# Fitting a minibinder to a DUF4377 protein

A surface that mixes charged, polar and oily groups poses a chemical problem: a binder must displace water from it while compensating for the hydrogen bonds that water provided. Here that surface belongs to a DUF4377 domain-containing protein from Neisseriales, and the binder has 64 residues. All structures and binding effects below are computed predictions, not measurements.

Target sequence: MPRHLPALAILSTLAAAPAFAAPNLSGTEWRLVSPQAERAPTIRFDDGRASGFSGCNRFVWTHQDGKSQVAGTRMMCAPAAMRTEQAFLALLEAGPRVETDDRATTLSLVAGDTRYTFARVGAPSSAVPVAEHSEYLTVAPFTRPCSAGAGKMDCLQVKGADGAWQHFYGGIEGFTPEPGVGYTLKVRVIPVANPPADAPNRRVVLERVVMTEKAERLD

Starting binder: NIPELPEVSGAKNAIYIVFPGKGQILLMIRIGGSDFYFVWDPEEGKWVPISAKEFFEELEEIQQ

The two are predicted to dock like this:
Amino acid sequence: MPRHLPALAILSTLAAAPAFAAPNLSGTEWRLVSPQAERAPTIRFDDGRASGFSGCNRFVWTHQDGKSQVAGTRMMCAPAAMRTEQAFLALLEAGPRVETDDRATTLSLVAGDTRYTFARVGAPSSAVPVAEHSEYLTVAPFTRPCSAGAGKMDCLQVKGADGAWQHFYGGIEGFTPEPGVGYTLKVRVIPVANPPADAPNRRVVLERVVMTEKAERLD
Amino acid sequence: NIPELPEVSGAKNAIYIVFPGKGQILLMIRIGGSDFYFVWDPEEGKWVPISAKEFFEELEEIQQ
Repeated sequence: MPRHLPALAILSTLAAAPAFAAPNLSGTEWRLVSPQAERAPTIRFDDGRASGFSGCNRFVWTHQDGKSQVAGTRMMCAPAAMRTEQAFLALLEAGPRVETDDRATTLSLVAGDTRYTFARVGAPSSAVPVAEHSEYLTVAPFTRPCSAGAGKMDCLQVKGADGAWQHFYGGIEGFTPEPGVGYTLKVRVIPVANPPADAPNRRVVLERVVMTEKAERLD
Repeated sequence: NIPELPEVSGAKNAIYIVFPGKGQILLMIRIGGSDFYFVWDPEEGKWVPISAKEFFEELEEIQQ
């Protein structure tokens, strides 16, 4: 009986590079809780990058060519806020390990002996607001293919107060987008009483176009 | 008078969009596909970061 043939167990030690290898954090936002800071840094994750508040300035954090890179504004703040910013951005530039769970309920950034721990902002809810209200909705200058039950359709790409881009199934009443034009709309969100099981539980109705932006196109 | 715009570092390009208005000056900075929003505080002489919601509410007001 060859007991010594579990030699292939070593094959599993070569995991994917862990630097930014975390569960999909896209669409989540976090605020620093440890170490404590008077103006706590925040991070929001989008596909392929993160952005937020450093304690003083706005920043974008990316991983390119195997390196952690940070861009952002360079305004002056009070000394305590500047110290918070300096330490936080240094952590990001060091290429910290991102630790989270499958459902993105916890977040830590770890570099050497340094550990920054975050709390999730605006935890996701299944809630559709019961009350009718208005909100702002940013619409991308393009649609993307999306799944609609058994088939595919072209979905608007929209971003709300949470800042995450998502597919928008159906249309916005009163709104006819032009291809190649981005929009920010004020919309009325109206709950639908007793919706059918597979239908939306609310209507989204255009109130006003707040801003338009023509996307640069090829010639 | 448009106040001096904030410096951006660590990026090859940044796009600044200024919205001058009656009693308010708004700024949007786009860095690497991310948008950031500010309002000018004339008493403190600095740009104050604000949320997208606050920015678009103010933008609607200056457009009226």

Each variant is made from, and compared with, the best design so far. Edits carry forward only where stated.

## The opening loop and the helix

Binder V8, in a loop, rests against target T73. What does V to G at position 8 do?

Prediction: It is expected to hurt. Glycine holds no steady contact, the binder shifts, and its E7 loses a backbone hydrogen bond to target R74. Valine probably helps hold the loop in place.

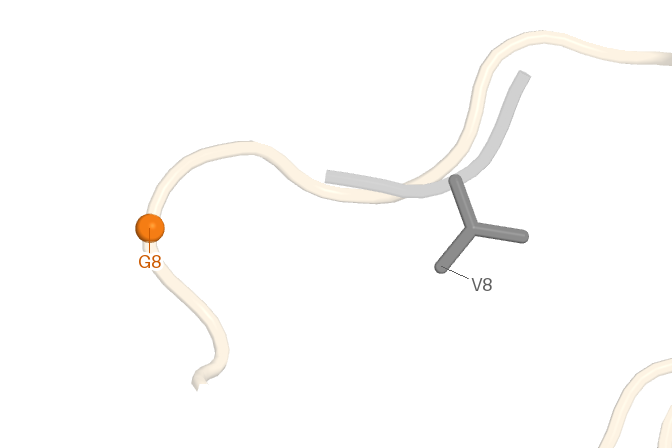
V to G at position 8, old binder overlaid on the new pose; close-ups show old side chains gray, new ones orange and target residues blue, though none is near enough here. These views use one predicted model apiece and draw its polar contacts as dashes; the description keeps to bonds found in a majority of the models.

On the helix, binder E60 forms salt bridges with target K186 and R208, hydrogen-bonds to Y136 and touches V210. How does E to S at position 60 fare?

Prediction: The variant scores far below the start, with no reliable placement on the target. Short, neutral serine presumably cannot replace glutamate's reach and charge.

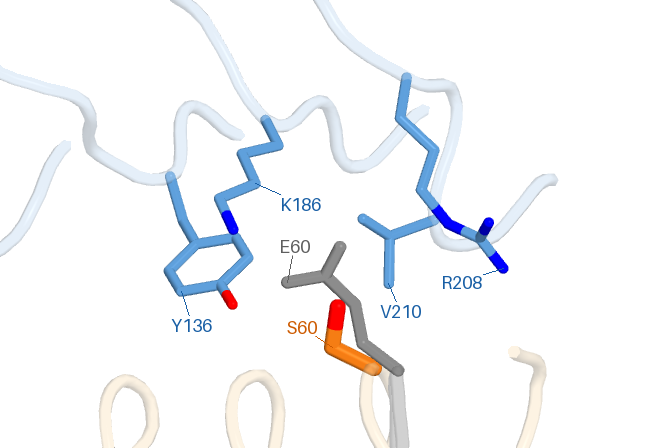
E to S at position 60, overlaid on the earlier pose, with target Y136, K186, R208 and V210.

## The turn between the second and third strands

Binder S34 only grazes target R49, S51 and V60. What follows from S to V at position 34?

Prediction: The effect is strongly positive, and the edit carries forward. Valine settles against those same residues. Its branched, nonpolar side chain suits a strand and likely fills space that serine leaves open.

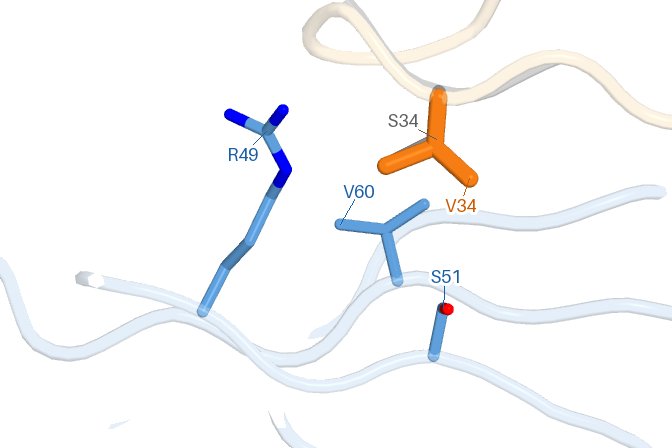
S to V at position 34, with target R49, S51 and V60.

The backbone of binder G32 hydrogen-bonds to target R49. What about G to L at position 32?

Prediction: By the model, binding is less likely. Leucine keeps that bond and reaches target V60 and T62, but binder F19, F36 and F38 lose contact with target M211, S51 and R58, respectively. Those losses may outweigh the gain.

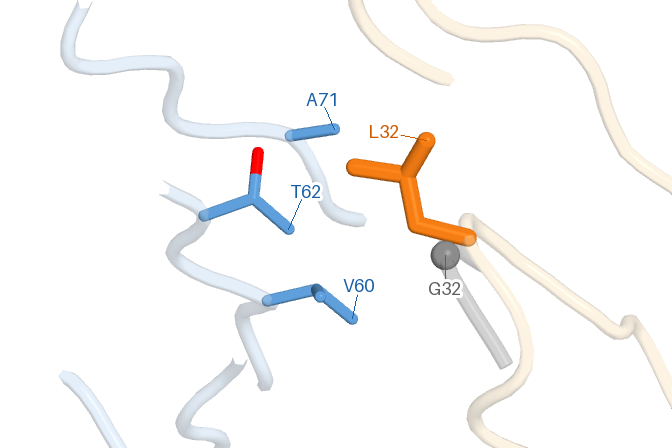
G to L at position 32, with target V60, T62 and A71.

Binder I31, on the second strand, lies against target V60 and G72. What does I to K at position 31 do?

Prediction: It is expected to hurt badly. Lysine finds no steady partner, the pose moves, and binder V34 leaves target R49 and S51. This uncharged patch seems to prefer a nonpolar side chain.

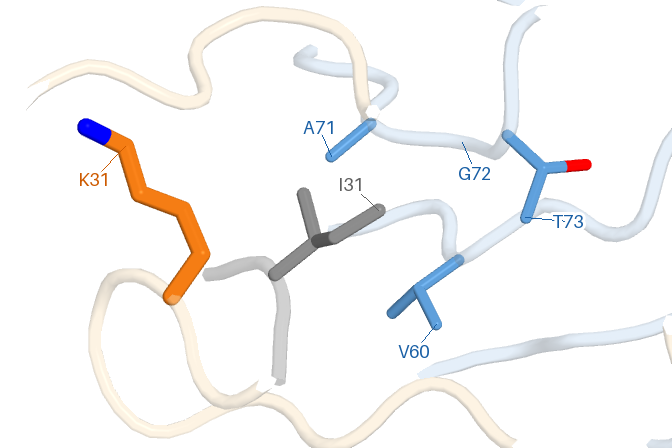
I to K at position 31, with target V60, A71, G72 and T73.

## Loops and interface edges

Binder E7 pairs backbone to backbone with target R74. How does E to L at position 7 compare?

Prediction: It scores below the best design so far. The pairing survives, while binder G32 loses its bond to target R49. The local contacts do not explain the drop.

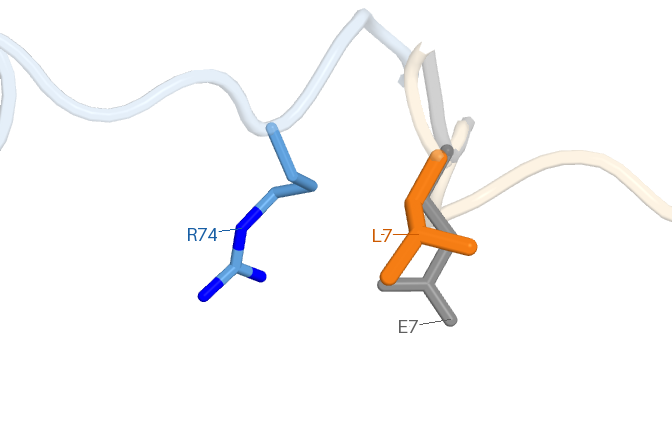
E to L at position 7, with target R74.

In the turn, binder G33 hydrogen-bonds through its backbone to target R49. What follows from G to W at position 33?

Prediction: The effect is strongly negative. Tryptophan touches target R49, F142 and W165, and its backbone bonds to W165 instead. Binder P6, F19 and V34 lose contacts, suggesting that the bulky ring disturbs the wider fit.

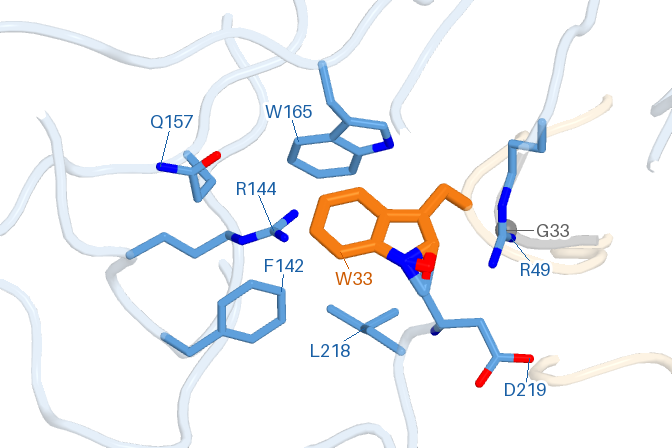
G to W at position 33, with target residues including R49, F142 and W165.

Binder K53, on the helix, skims target Y136 and A161. What does K to L at position 53 do?

Prediction: The variant scores about level and is not kept. Leucine leans on target Y136, apparently with little net benefit.

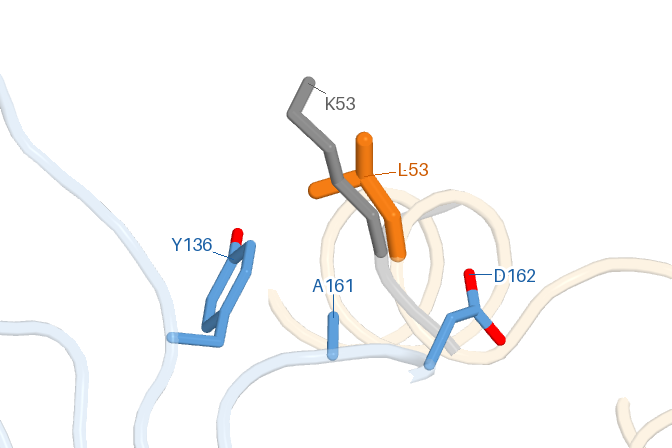
K to L at position 53, with target Y136, A161 and D162.

Binder loop residue G10 brushes target V70 and A71. How does G to M at position 10 fare?

Prediction: The model makes binding less likely. Methionine meets target A71, while distant binder Q63 loses its hydrogen bond to target R208. The loop may need glycine's flexibility, though the contacts leave this unclear.

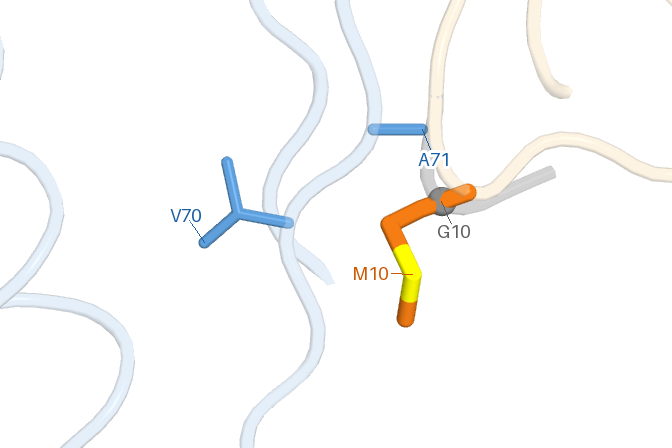
G to M at position 10, with target V70 and A71.

On the fourth strand, binder P49 scarcely reaches target R58. What about P to D at position 49?

Prediction: The edit is expected to help and is kept alongside V34. Aspartate forms a salt bridge with target R58, which plausibly outweighs contacts lost by binder G32, F38 and Q63.

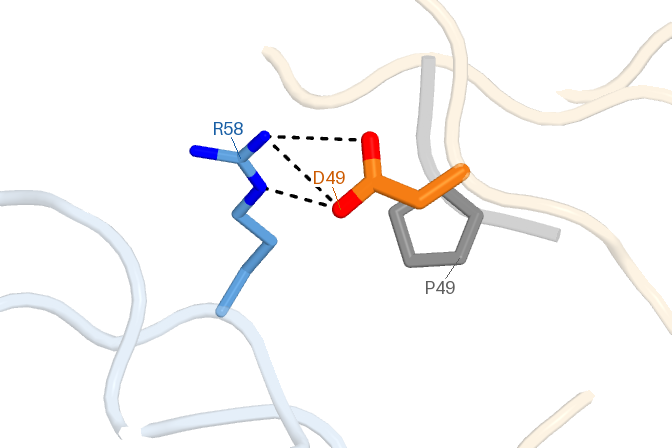
P to D at position 49, with target R58.

## Across the sheet, loops and helix

Binder V8 touches target T73, G32 grazes target R49, D49 pairs with target R58, and E60 with target K186 and R208. What happens with V to R at position 8, G to E at position 32, D to W at position 49 and E to Q at position 60?

Prediction: Binding is far less likely, and the model cannot place the binder confidently. Removing the acids behind those salt bridges is a plausible cause, but no edit is isolated.

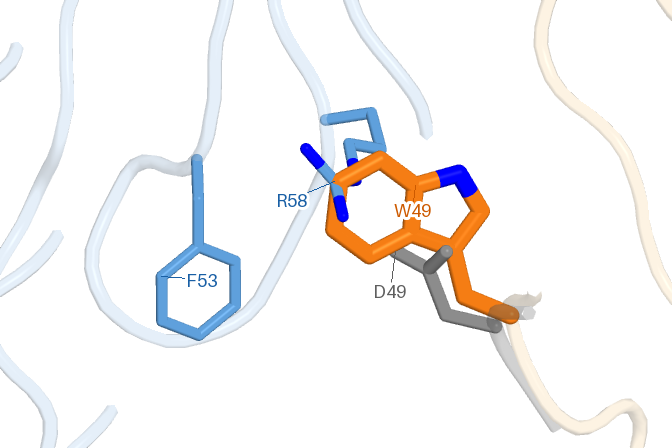
D to W at position 49, overlaid on the earlier pose, with target F53 and R58.

Binder E7, V8 and D49 meet target R74, T73 and R58, respectively; binder I15, on the first strand, has no steady partner. What follows from E to D at position 7, V to L at position 8, I to F at position 15 and D to P at position 49?

Prediction: The combined effect is strongly negative. Binder D7 keeps the backbone bond, L8 still touches target T73, and F15 makes no lasting contact. Proline gives up the salt bridge, which probably explains only part of the decline.

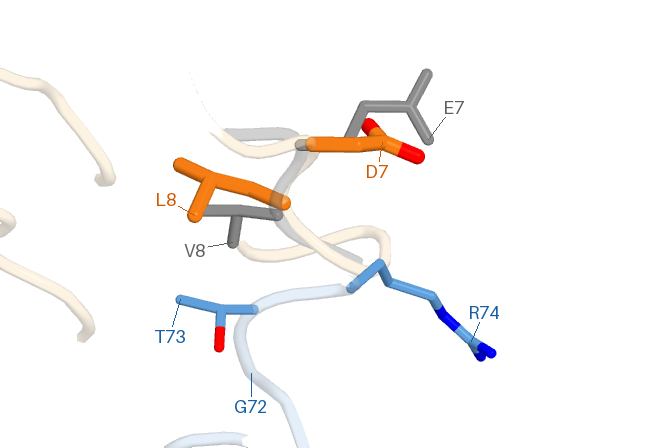
E to D at position 7 and V to L at position 8, with target G72, T73 and R74.

Binder E7 and D49 engage target R74 and R58, strand residue D35 skims target K159, and helix residue E57 contacts target Y136. How do E to N at position 7, D to R at position 35, D to E at position 49 and E to P at position 57 fare together?

Prediction: They are expected to hurt greatly, and no dependable pose emerges. Proline may disrupt the helix, although any of these edits could contribute.

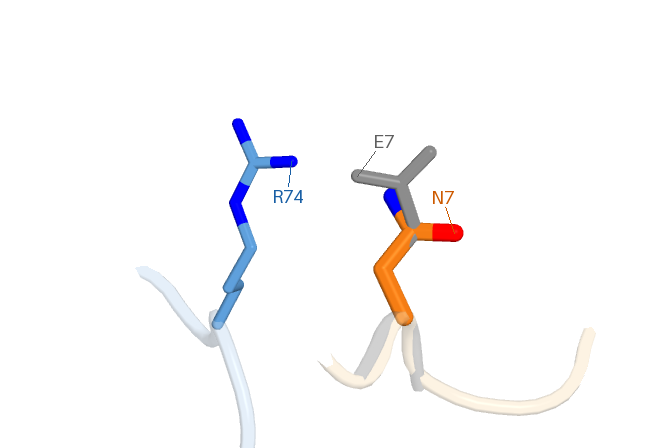
E to N at position 7, overlaid on the earlier pose, with target R74.

Binder S9 pairs with the backbone of target G72 and touches R74. What does S to R at position 9 do?

Prediction: The effect is roughly neutral, so serine stays. Arginine keeps these contacts while bringing a like charge near target R74. Backbone pairing may matter more here than the side chain.

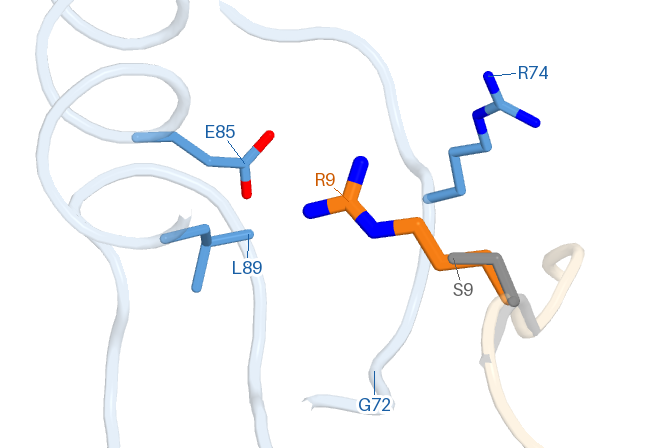
S to R at position 9, with target G72, R74, E85 and L89.

Binder P6 rests on target M75, while binder A11, I17 and G32 only brush target A71, E213 and R49, respectively. What follows from P to I at position 6, A to F at position 11, I to R at position 17 and G to L at position 32?

Prediction: The variant scores above the best design so far, and all its edits are kept. Binder I6 covers target T73 and M75 as V8 loses its contact, and F11 still only grazes target A71. On the first strand, R17 touches target M211, hydrogen-bonds to the T212 backbone and forms a salt bridge with E213. Binder L32 bonds through its backbone to target R49 and touches V60. Since that leucine alone is predicted to hurt in an earlier design, the other changes may offset or accommodate it; none can be credited individually.

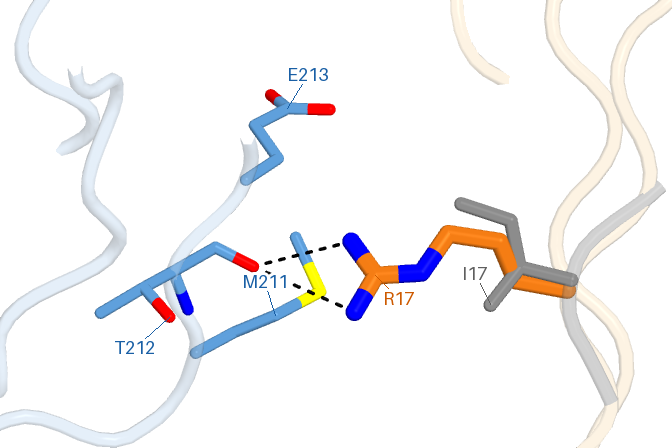
I to R at position 17, with target M211, T212 and E213.

## The whole interface

The best design overall carries I6, F11, R17, L32, V34 and D49, and is predicted to be far more likely to bind than the start.

Final binder: NIPELIEVSGFKNAIYRVFPGKGQILLMIRILGVDFYFVWDPEEGKWVDISAKEFFEELEEIQQ

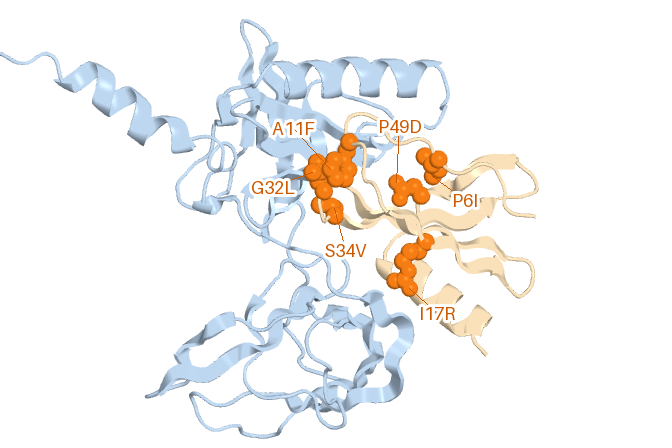
The final complex, target pale blue and binder pale orange, with side chains that differ from the start as orange spheres.

The predictions favor branched nonpolar side chains at binder positions 31 and 34, around target V60, and acids at 49 and 60, facing target R58 and the K186 and R208 pair. In the favored model, binder positions 7 and 9 pair with the target backbone, aromatic F36, F38 and F56 supply packing, and R17 and R30 meet target E213.

They disfavor lysine at 31, tryptophan at 33, serine at 60 and, in the opening loop, leucine at 7, glycine at 8 or methionine at 10. Added bulk is best judged across the whole modeled interface, because a new local contact can cost others elsewhere.